The target is a bacterial protein described as a restriction endonuclease type IV Mrr domain-containing protein; the sequence used here may be one domain of it. The binder is a small designed protein of 89 residues, and it sits against the target with two elements: its third strand, which runs beside a target strand, and its third helix, which lies over a neighbouring patch of the target.

Target sequence: MPNDSSVGTMEPMAEQELMSPIDIHAFGIEIVFKQLEKDGWSIQSADVEADLSTEPQIVGQKDGELGFFVVRTGVYPGRGRFDEGQEAFNTLVNHAAAHGASCYFASVGIANSNGTTEEEMSVPVKGVAFNIQFDGLIRMSLPEQTGTL

Starting design: SGAWVDVAEDDGFYEHYDPEVQRFLRRFFAKLVERGNRVRARPLDPDAAVVEVTRPNGKRVRQYLPFSDDNLPGSEESFDALLFAFDGR

Folding the sequences together gives this model.
């Protein structure tokens, strides 16, 4: 029998369950939700079982401002990106404006904090701790549009 | 722990809450149902629920809906924005 106190004994990795894209999206929403509360937003709604096609992910209020929050999350080395295209971007900003809301984008990055290498940091294992990258909100806006009535 | 309740079928759901919250929830859920959605809610103690909206096209949204005094919509604009967050209209 090998000596169990020896240096270099490695645990098998074979049975770890990974977060799905839906799990990752929901986690990023939770991160932004908590930060918004810390920053003084009163949350009106937030996605709980995130549907990747549902917008916005969070609605909140602060000091008379109504906010729509669009959340995207990426796993290290990536970050959340709004990849749905310009038409989807414009539609969402216009819907926010029609409801008297500002529209914000929140880009979240997560890294497996149990990873000791770049590769291990990129593996989103369910139930592990994550290092979080979130650099704040970005206002989503469009150039002024000319309409015909 | 909480069971899902179809808000169109269980009038007793609302009696759990203060009158102001009841008025909000009844109006809000009625509007979603009027727009063709199926609406279910699962209470979270004491001033919130998870609300599931199934749109006519089958797309499903589940959102945390807090309804303490600070969370209720303060205007028709915020009420309409909250409807949009659930059904996209």
């Amino acid at each position: 029998m090998p000596n169990d106190s020896s240096v270099g004994t490695m645990e098998p990795m074979a049975e770890q369950e990974l977060m799905s894209p839906i799990d990752i999206h929901a986690f990023g929403i939770e991160i932004v939700f908590k930060q918004l509360e810390k920053d003084g937003w009163s949350i009106q709604s937030a996605d709980v079982e995130a549907d990747l096609s549902t917008e916005p992910q969070i609605v909140g209020q602060k000091d008379g401002e109504l906010g729509f929050f669009v959340v995207r999350t990426g796993v290290y080395p990536g970050r959340g990106r709004f990849d749905e295209g310009q038409e989807a971007f414009n539609t969402l900003v216009n819907h926010a404006a029609a409801h008297g809301a500002s529209c914000y984008f929140a880009s979240v990055g997560i890294a497996n904090s149990n990873g000791t290498t770049e590769e291990e940091m990129s593996v989103p294992v369910k139930g592990v701790a994550f290092n979080i990258q979130f650099d704040g909100l970005i206002r989503m806006s469009l150039p002024e549009q000319t309409g015909t009535l | 722990s909480g069971a899902w309740v179809d808000v169109a079928e269980d009038d007793g759901f609302y009696e759990h809450y203060d009158p102001e919250v009841q008025r909000f929830l009844r109006r809000f859920f009625a509007k979603l149902v009027e727009r063709g959605n199926r609406v279910r809610a699962r209470p979270l103690d004491p001033d919130a629920a998870v609300v599931e909206v199934t749109r006519p096209n089958g797309k499903r949204v589940r959102q945390y809906l807090p309804f303490s005094d600070d969370n209720l919509p303060g205007s028709e604009e915020s009420f309409d924005a909250l409807l949009f967050a659930f059904d996209g209209r």

In the starting design, the backbones of the binder's Arg62 and Tyr64 hydrogen-bond with those of the target's Val48 and Ala46, so the two strands pair. Arg62 also forms a salt bridge with the target's Glu49, and Gln63 hydrogen-bonds to the target's Ser45. Just past the strand, the side chain of Asn71 bonds to the backbone of the target's Ile43. On the helix, Ala81 and Phe84 rest against the target's Phe68 and His99, with Phe84 also reaching Pro56 and His95. Every structure here is a computed model, and every effect reported is a structure prediction model's score for the interface, not a laboratory measurement.

The first mutant carries p.Gln63Lys + p.Tyr64Arg, both on the binder's third strand. Gln63 bonds to the target's Ser45 and lies against Ala46 and Asp47, while Tyr64 rests on the target's Phe33 and pairs through its backbone with Ala46. The double mutant is predicted to bind far better and becomes the incumbent. Lys63 now forms a salt bridge with the target's Asp47 and bonds to the backbone of Pro56; Arg64 keeps the old contacts and adds a salt bridge with Glu30. Positive charge facing acidic target residues probably helps, though the pair doesn't show how much each substitution contributes.

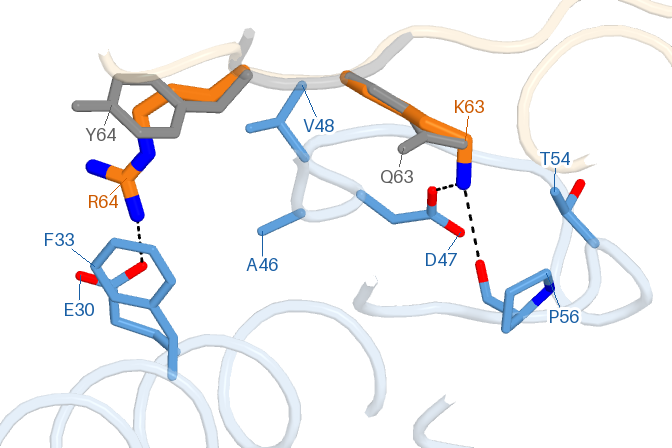
p.Gln63Lys + p.Tyr64Arg, with the old side chains in gray, the new ones in orange and target residues including Glu30, Phe33, Asp47 and Pro56 in blue. Here and below, any dashes link polar atoms that lie close in one sampled model; some don't hold up in repeat predictions, and the text doesn't count them.

Next comes p.Ala81Glu, on the binder's third helix. Ala81 is a small side chain nestled against the target's Phe68 and His99. By the score this mutant is far inferior, and the incumbent stays. The model no longer places Glu81 reliably against the target, so there are no new contacts to read. A likely reason is that a long, charged side chain doesn't fit where a small, nonpolar one was packed.

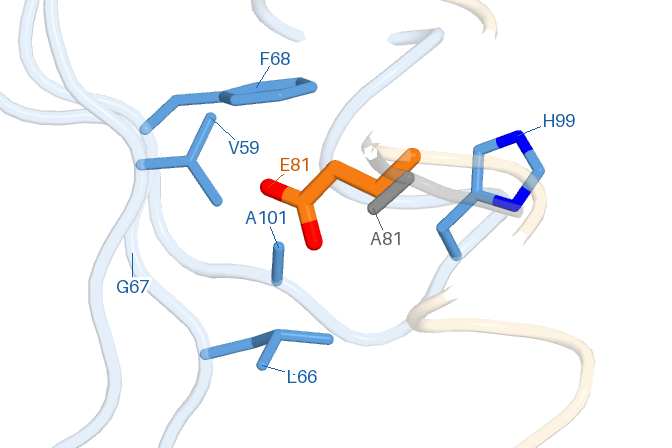
p.Ala81Glu, shown with the target's Val59, Leu66, Phe68, His99 and Ala101.

The following mutant combines p.Arg64Lys + p.Asp80Asn. Arg64 holds the salt bridge with the target's Glu30, leans on Phe33 and pairs with Ala46 through its backbone; Asp80, on the helix, only grazes His99. The mutant is a better predicted binder and replaces the incumbent. Lys64 keeps the backbone pairing with Ala46 but loses both side-chain contacts, and Asn80 still only grazes His99. The contacts don't explain the gain, and the two substitutions can't be separated.

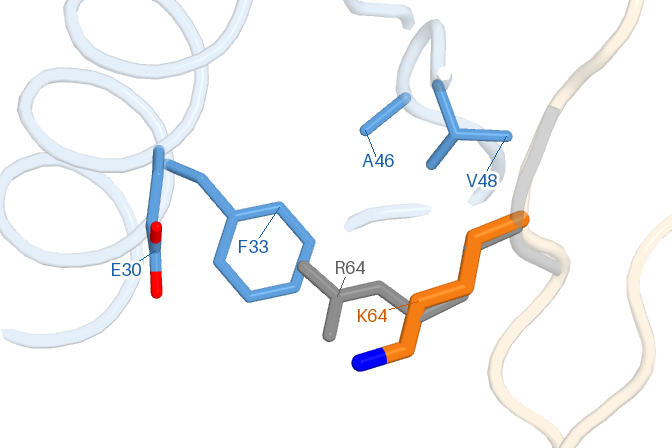
p.Arg64Lys, shown with the target's Glu30, Phe33, Ala46 and Val48.

One substitution, p.Pro66Phe, makes up the next mutant. Pro66 lies near the end of the binder's third strand, where it touches the target's Ile43. This mutant is superior by the score and is carried forward. Phe66 spreads over the target's Phe33, Ile43, Gln44 and Ser45, and its backbone now pairs with that of Gln44. Nearby, Asn71 gains a backbone hydrogen bond to Gln44, Lys63 one to Thr54, and Leu82 reaches Val59. The larger hydrophobic side chain probably covers more of the target's surface here.

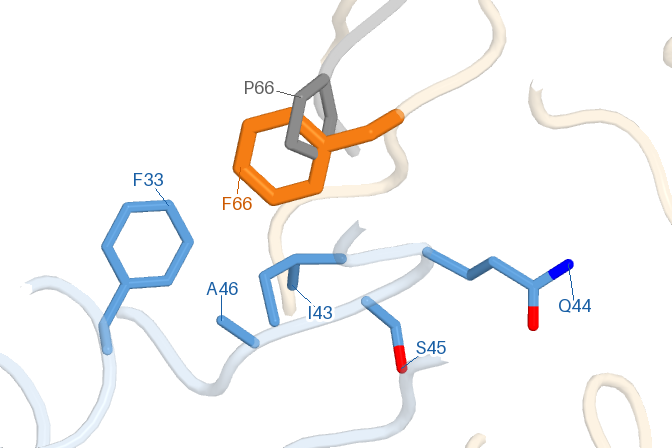
p.Pro66Phe, shown with the target's Phe33, Ile43, Gln44, Ser45 and Ala46.

The same position changes again in p.Phe66Leu + p.Glu77Gln. Phe66 has the broad contacts just described, and Glu77, on the helix, rests on the target's His99 and Gly100. The mutant is predicted to bind about as well as the incumbent, which stays in place. Leu66 and Gln77 touch the same target residues as their predecessors. Leucine is also large and hydrophobic, which may be why it serves.

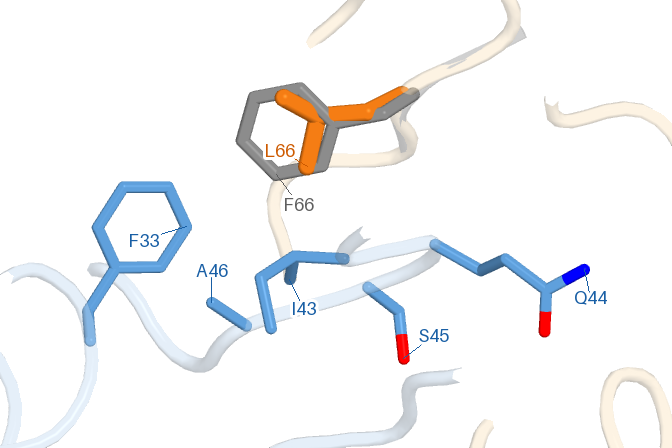
p.Phe66Leu, shown with the target's Phe33, Ile43, Gln44, Ser45 and Ala46.

Now p.Lys63Glu + p.Glu77Phe. Lys63 has its salt bridge with the target's Asp47 and hydrogen bonds to Thr54 and to the backbones of Thr54 and Pro56; Glu77 sits on His99 and Gly100. The mutant is predicted to bind far worse, so the incumbent is kept. Neither new residue is placed with confidence against the target. Glu63 would bring negative charge towards Asp47, a plausible cause of trouble, but the part played by Phe77 is unknown.

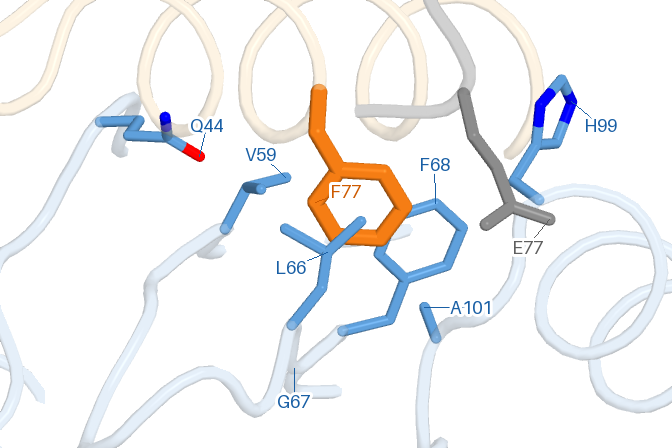
p.Glu77Phe, laid onto the earlier design's pose, shown with the target's Gln44, Val59, Leu66, Phe68 and His99.

Another mutant pairs p.Arg62Asn + p.Leu65His on the binder's third strand. Arg62 lies along the target's Glu49 and Leu52 and bonds backbone to backbone with Leu52, while Leu65 scarcely meets Gln44. It is a far poorer predicted binder, and the incumbent stands. Asn62 still touches Glu49 and pairs with the backbones of Val48 and Glu49, but loses Leu52. His65 gains a bond to the backbone of Gln44, while Lys63 loses its bonds to Thr54. Losing a long, positive side chain beside Glu49 may be part of the cost.

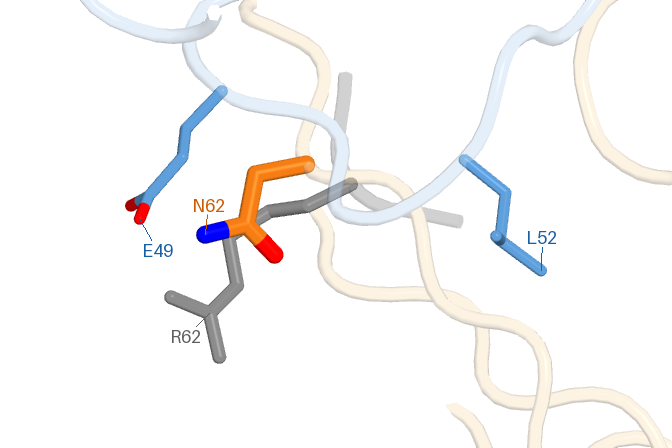
p.Arg62Asn, shown with the target's Glu49 and Leu52.

In p.Arg60Asp + p.Phe86Met, the first residue lies on the third strand, just brushing the target's Leu52, and the second is on the helix, packed against Ser45. The mutant is inferior by the score and is set aside. Asp60 comes close to the target's Asp51, and Met86 has no lasting contact with the target. Like charges near each other at position 60 may contribute, though the loss of Phe86 could matter as well.

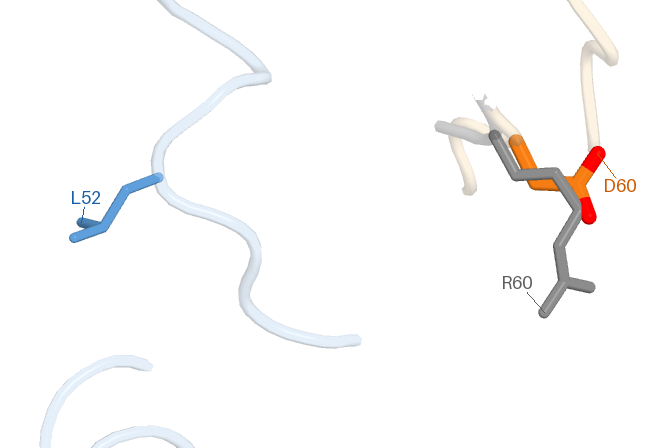
p.Arg60Asp, shown with the target's Leu52.

The next pair is p.Arg55Met + p.Phe84Tyr. Arg55, on the binder's second strand, hardly reaches the target's Thr54; Phe84, on the helix, packs among Pro56, Phe68, His95 and His99. The score puts this mutant level with the incumbent, which is retained. Met55 has no steady contact, while Tyr84 touches all four of the residues that Phe84 did. Tyrosine keeps the aromatic ring, which probably explains why the packing survives.

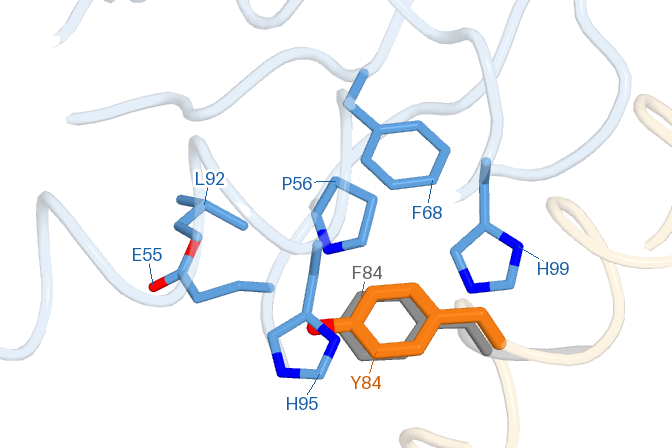
p.Phe84Tyr, shown with the target's Pro56, Phe68, Leu92, His95 and His99.

Two helix positions change in p.Ala81Ile + p.Phe86Leu. Ala81 is again the small residue against the target's Phe68 and His99, and Phe86 the one against Ser45. The mutant is predicted to bind far worse and goes no further. Ile81 keeps both contacts and adds Ala101, whereas Leu86 has no steady hold on the target. The extra bulk at position 81 may be too much for a close-packed spot, but the change at 86 can't be ruled out as a cause.

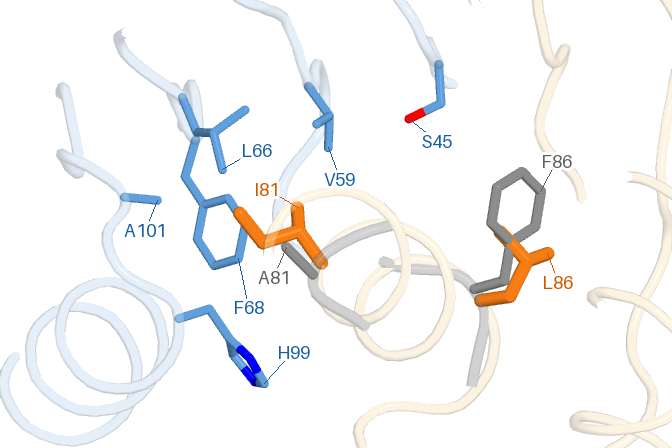
p.Ala81Ile + p.Phe86Leu, shown with the target's Ser45, Phe68, His99 and Ala101.

Then comes p.Lys64Trp + p.Asp70Leu. Lys64 pairs with the backbone of the target's Ala46 and rests on Val48; Asp70, in the loop after the strand, barely meets Gln61. This mutant is a poorer predicted binder, and the incumbent remains. Trp64 keeps the pairing and touches Asp47 as well as Val48, and Leu70 settles on Gln44, though Phe66 loses Ser45. With contacts gained on balance, the contact picture doesn't explain the drop.

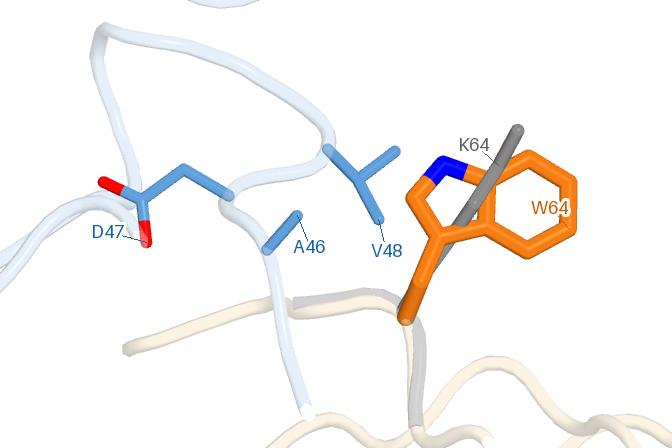
p.Lys64Trp, shown with the target's Ala46, Asp47 and Val48.

In p.Glu52Leu + p.Leu65Gly, both original residues sit at the margin: Glu52, on the second strand, skims the target's Leu52, and Leu65 skims Gln44. The mutant is predicted to bind worse, so it isn't adopted. Leu52 of the binder finds no steady partner, and Gly65 makes only glancing contact with Gln44 and Ser45. Meanwhile Arg62 loses the target's Leu52, and Lys63 loses some of its contacts. Glycine is flexible and may loosen the strand that holds these neighbours.

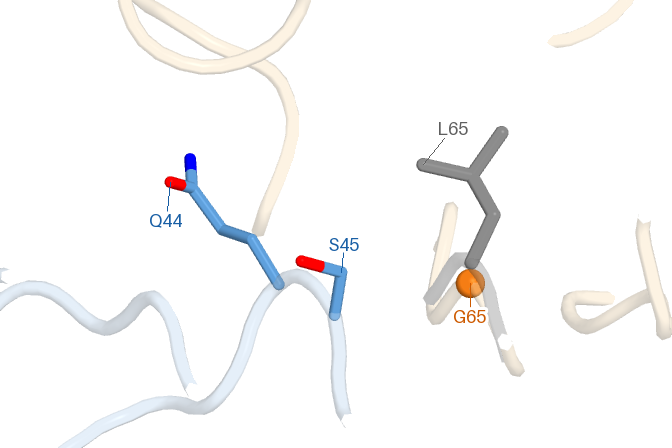
p.Leu65Gly, shown with the target's Gln44 and Ser45.

The mutant p.Arg55Thr + p.Arg60Phe replaces two arginines that lightly touch the target, Arg55 at Thr54 and Arg60 at Leu52. By the score it is inferior to the incumbent, which carries on. Thr55 loses its contact, and Phe60 only skims Asp51 and Leu52. The loss of positive charge near Asp51 is a possible reason.

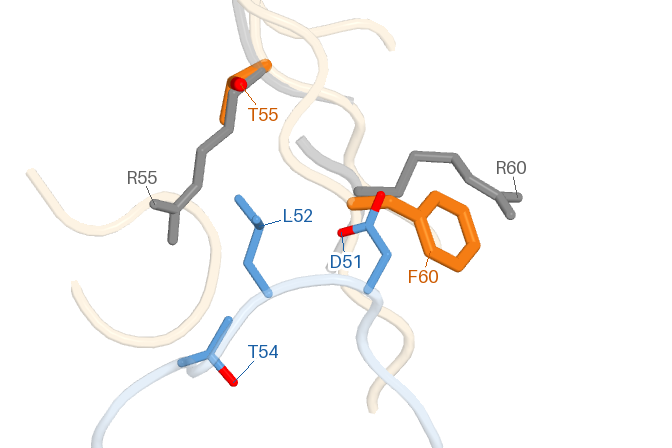
p.Arg55Thr + p.Arg60Phe, shown with the target's Asp51, Leu52 and Thr54.

Position 63 is tested alone in p.Lys63Asn. Lys63 carries the salt bridge with the target's Asp47 and the hydrogen bonds around Thr54 and Pro56. The mutant is a far poorer predicted binder and is not kept. Asn63 lies against Ala46 and Asp47 but makes neither the salt bridge nor those bonds; Arg62 also loses Leu52, and Ala85 loses Pro56. A shorter, uncharged side chain probably can't replace what lysine does here.

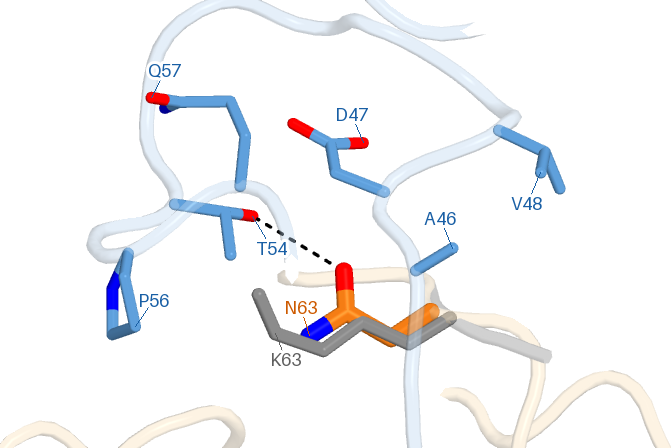
p.Lys63Asn, shown with the target's Ala46, Asp47, Thr54 and Pro56.

In p.Arg60Lys + p.Phe66Leu, Arg60 grazes the target's Leu52 and Phe66 covers Phe33, Ile43, Gln44 and Ser45. The mutant is predicted to bind about equally well, and the incumbent is unchanged. Lys60 rests more firmly on Leu52, while Leu66 keeps its backbone pairing and all its side-chain contacts except Ser45. Both substitutions preserve the general character of the side chain, charged in one case and hydrophobic in the other, which fits the small effect.

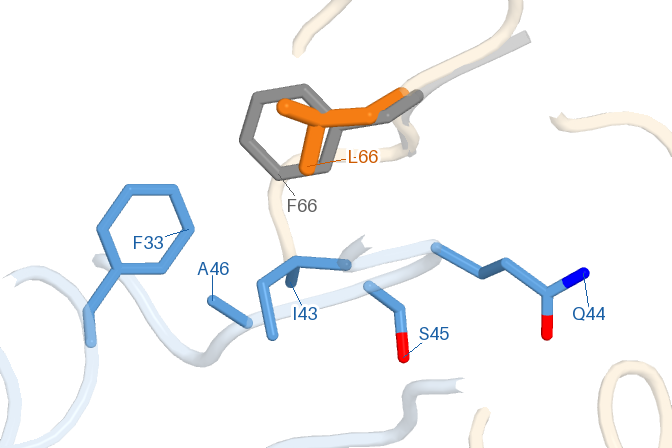
p.Phe66Leu, made together with p.Arg60Lys, shown with the target's Phe33, Ile43, Gln44 and Ser45.

The mutant p.Lys63His + p.Asp70Gln returns to the lysine bound to the target's Asp47, Thr54 and Pro56, and to the loop residue beside Gln61. It is predicted to bind far worse, and the incumbent holds. His63 touches Ala46 and Asp47 without the salt bridge or the hydrogen bonds. Gln70 gains a backbone bond to Ser42, and Ser78 one to Gln44, but these don't make up the difference. Histidine is shorter than lysine and often uncharged, a likely handicap here.

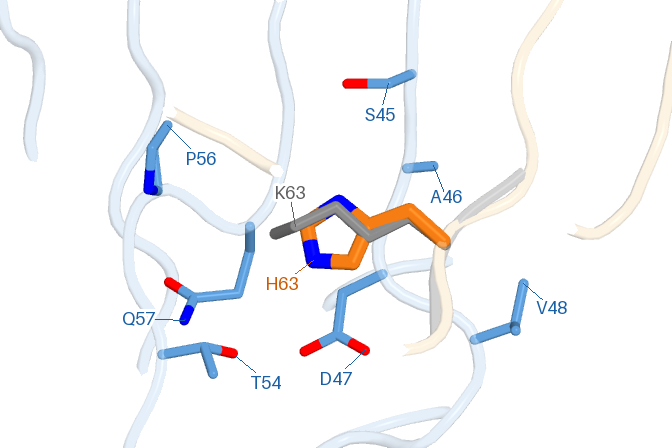
p.Lys63His, shown with the target's Ala46, Asp47, Thr54 and Pro56.

The best design overall is therefore the incumbent set by p.Pro66Phe, which also carries Lys63, Lys64 and Asn80. It is predicted to bind far better than the starting design.

Final design: SGAWVDVAEDDGFYEHYDPEVQRFLRRFFAKLVERGNRVRARPLDPDAAVVEVTRPNGKRVRKKLFFSDDNLPGSEESFNALLFAFDGR

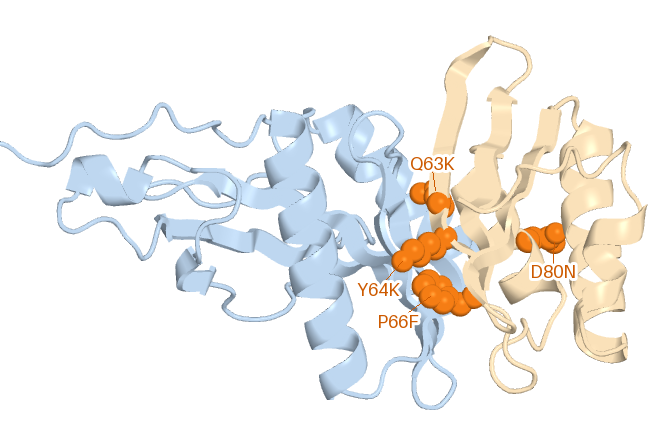
The whole final complex, with the target in pale blue, the binder in pale orange and the side chains that differ from the start as orange spheres.

The predictions favor a binder that pairs a strand with the target's Gln44 to Leu52 stretch and lays a helix over Phe68 and His99. Position 63 has the clearest demand: a lysine that reaches Asp47, Thr54 and Pro56. Asparagine alone is costly there, and glutamate and histidine also fare badly, though each came with a second change. Position 66 wants a large hydrophobic side chain; phenylalanine improves on proline, and leucine does about as well in two pairings.

On the helix, position 81 should stay small. Glutamate alone is strongly disfavored, and isoleucine fails in company with a change at 86. Position 84 suits an aromatic residue, with phenylalanine and tyrosine about equal. Phenylalanine at 86 looks worth keeping, since both replacements lose Ser45, but neither was tried alone.

Other lessons are more tentative. Arginine at 62 seems valuable beside Glu49, and a positive residue at 60 seems preferable to aspartate or phenylalanine, yet all of these changes came in pairs. Lysine at 64 belongs to the best design, although its contacts don't show why. Above all, the predictions advise against placing negative charge near the target's acidic strand, crowding the helix at Ala81, or judging a substitution by how much surface it touches.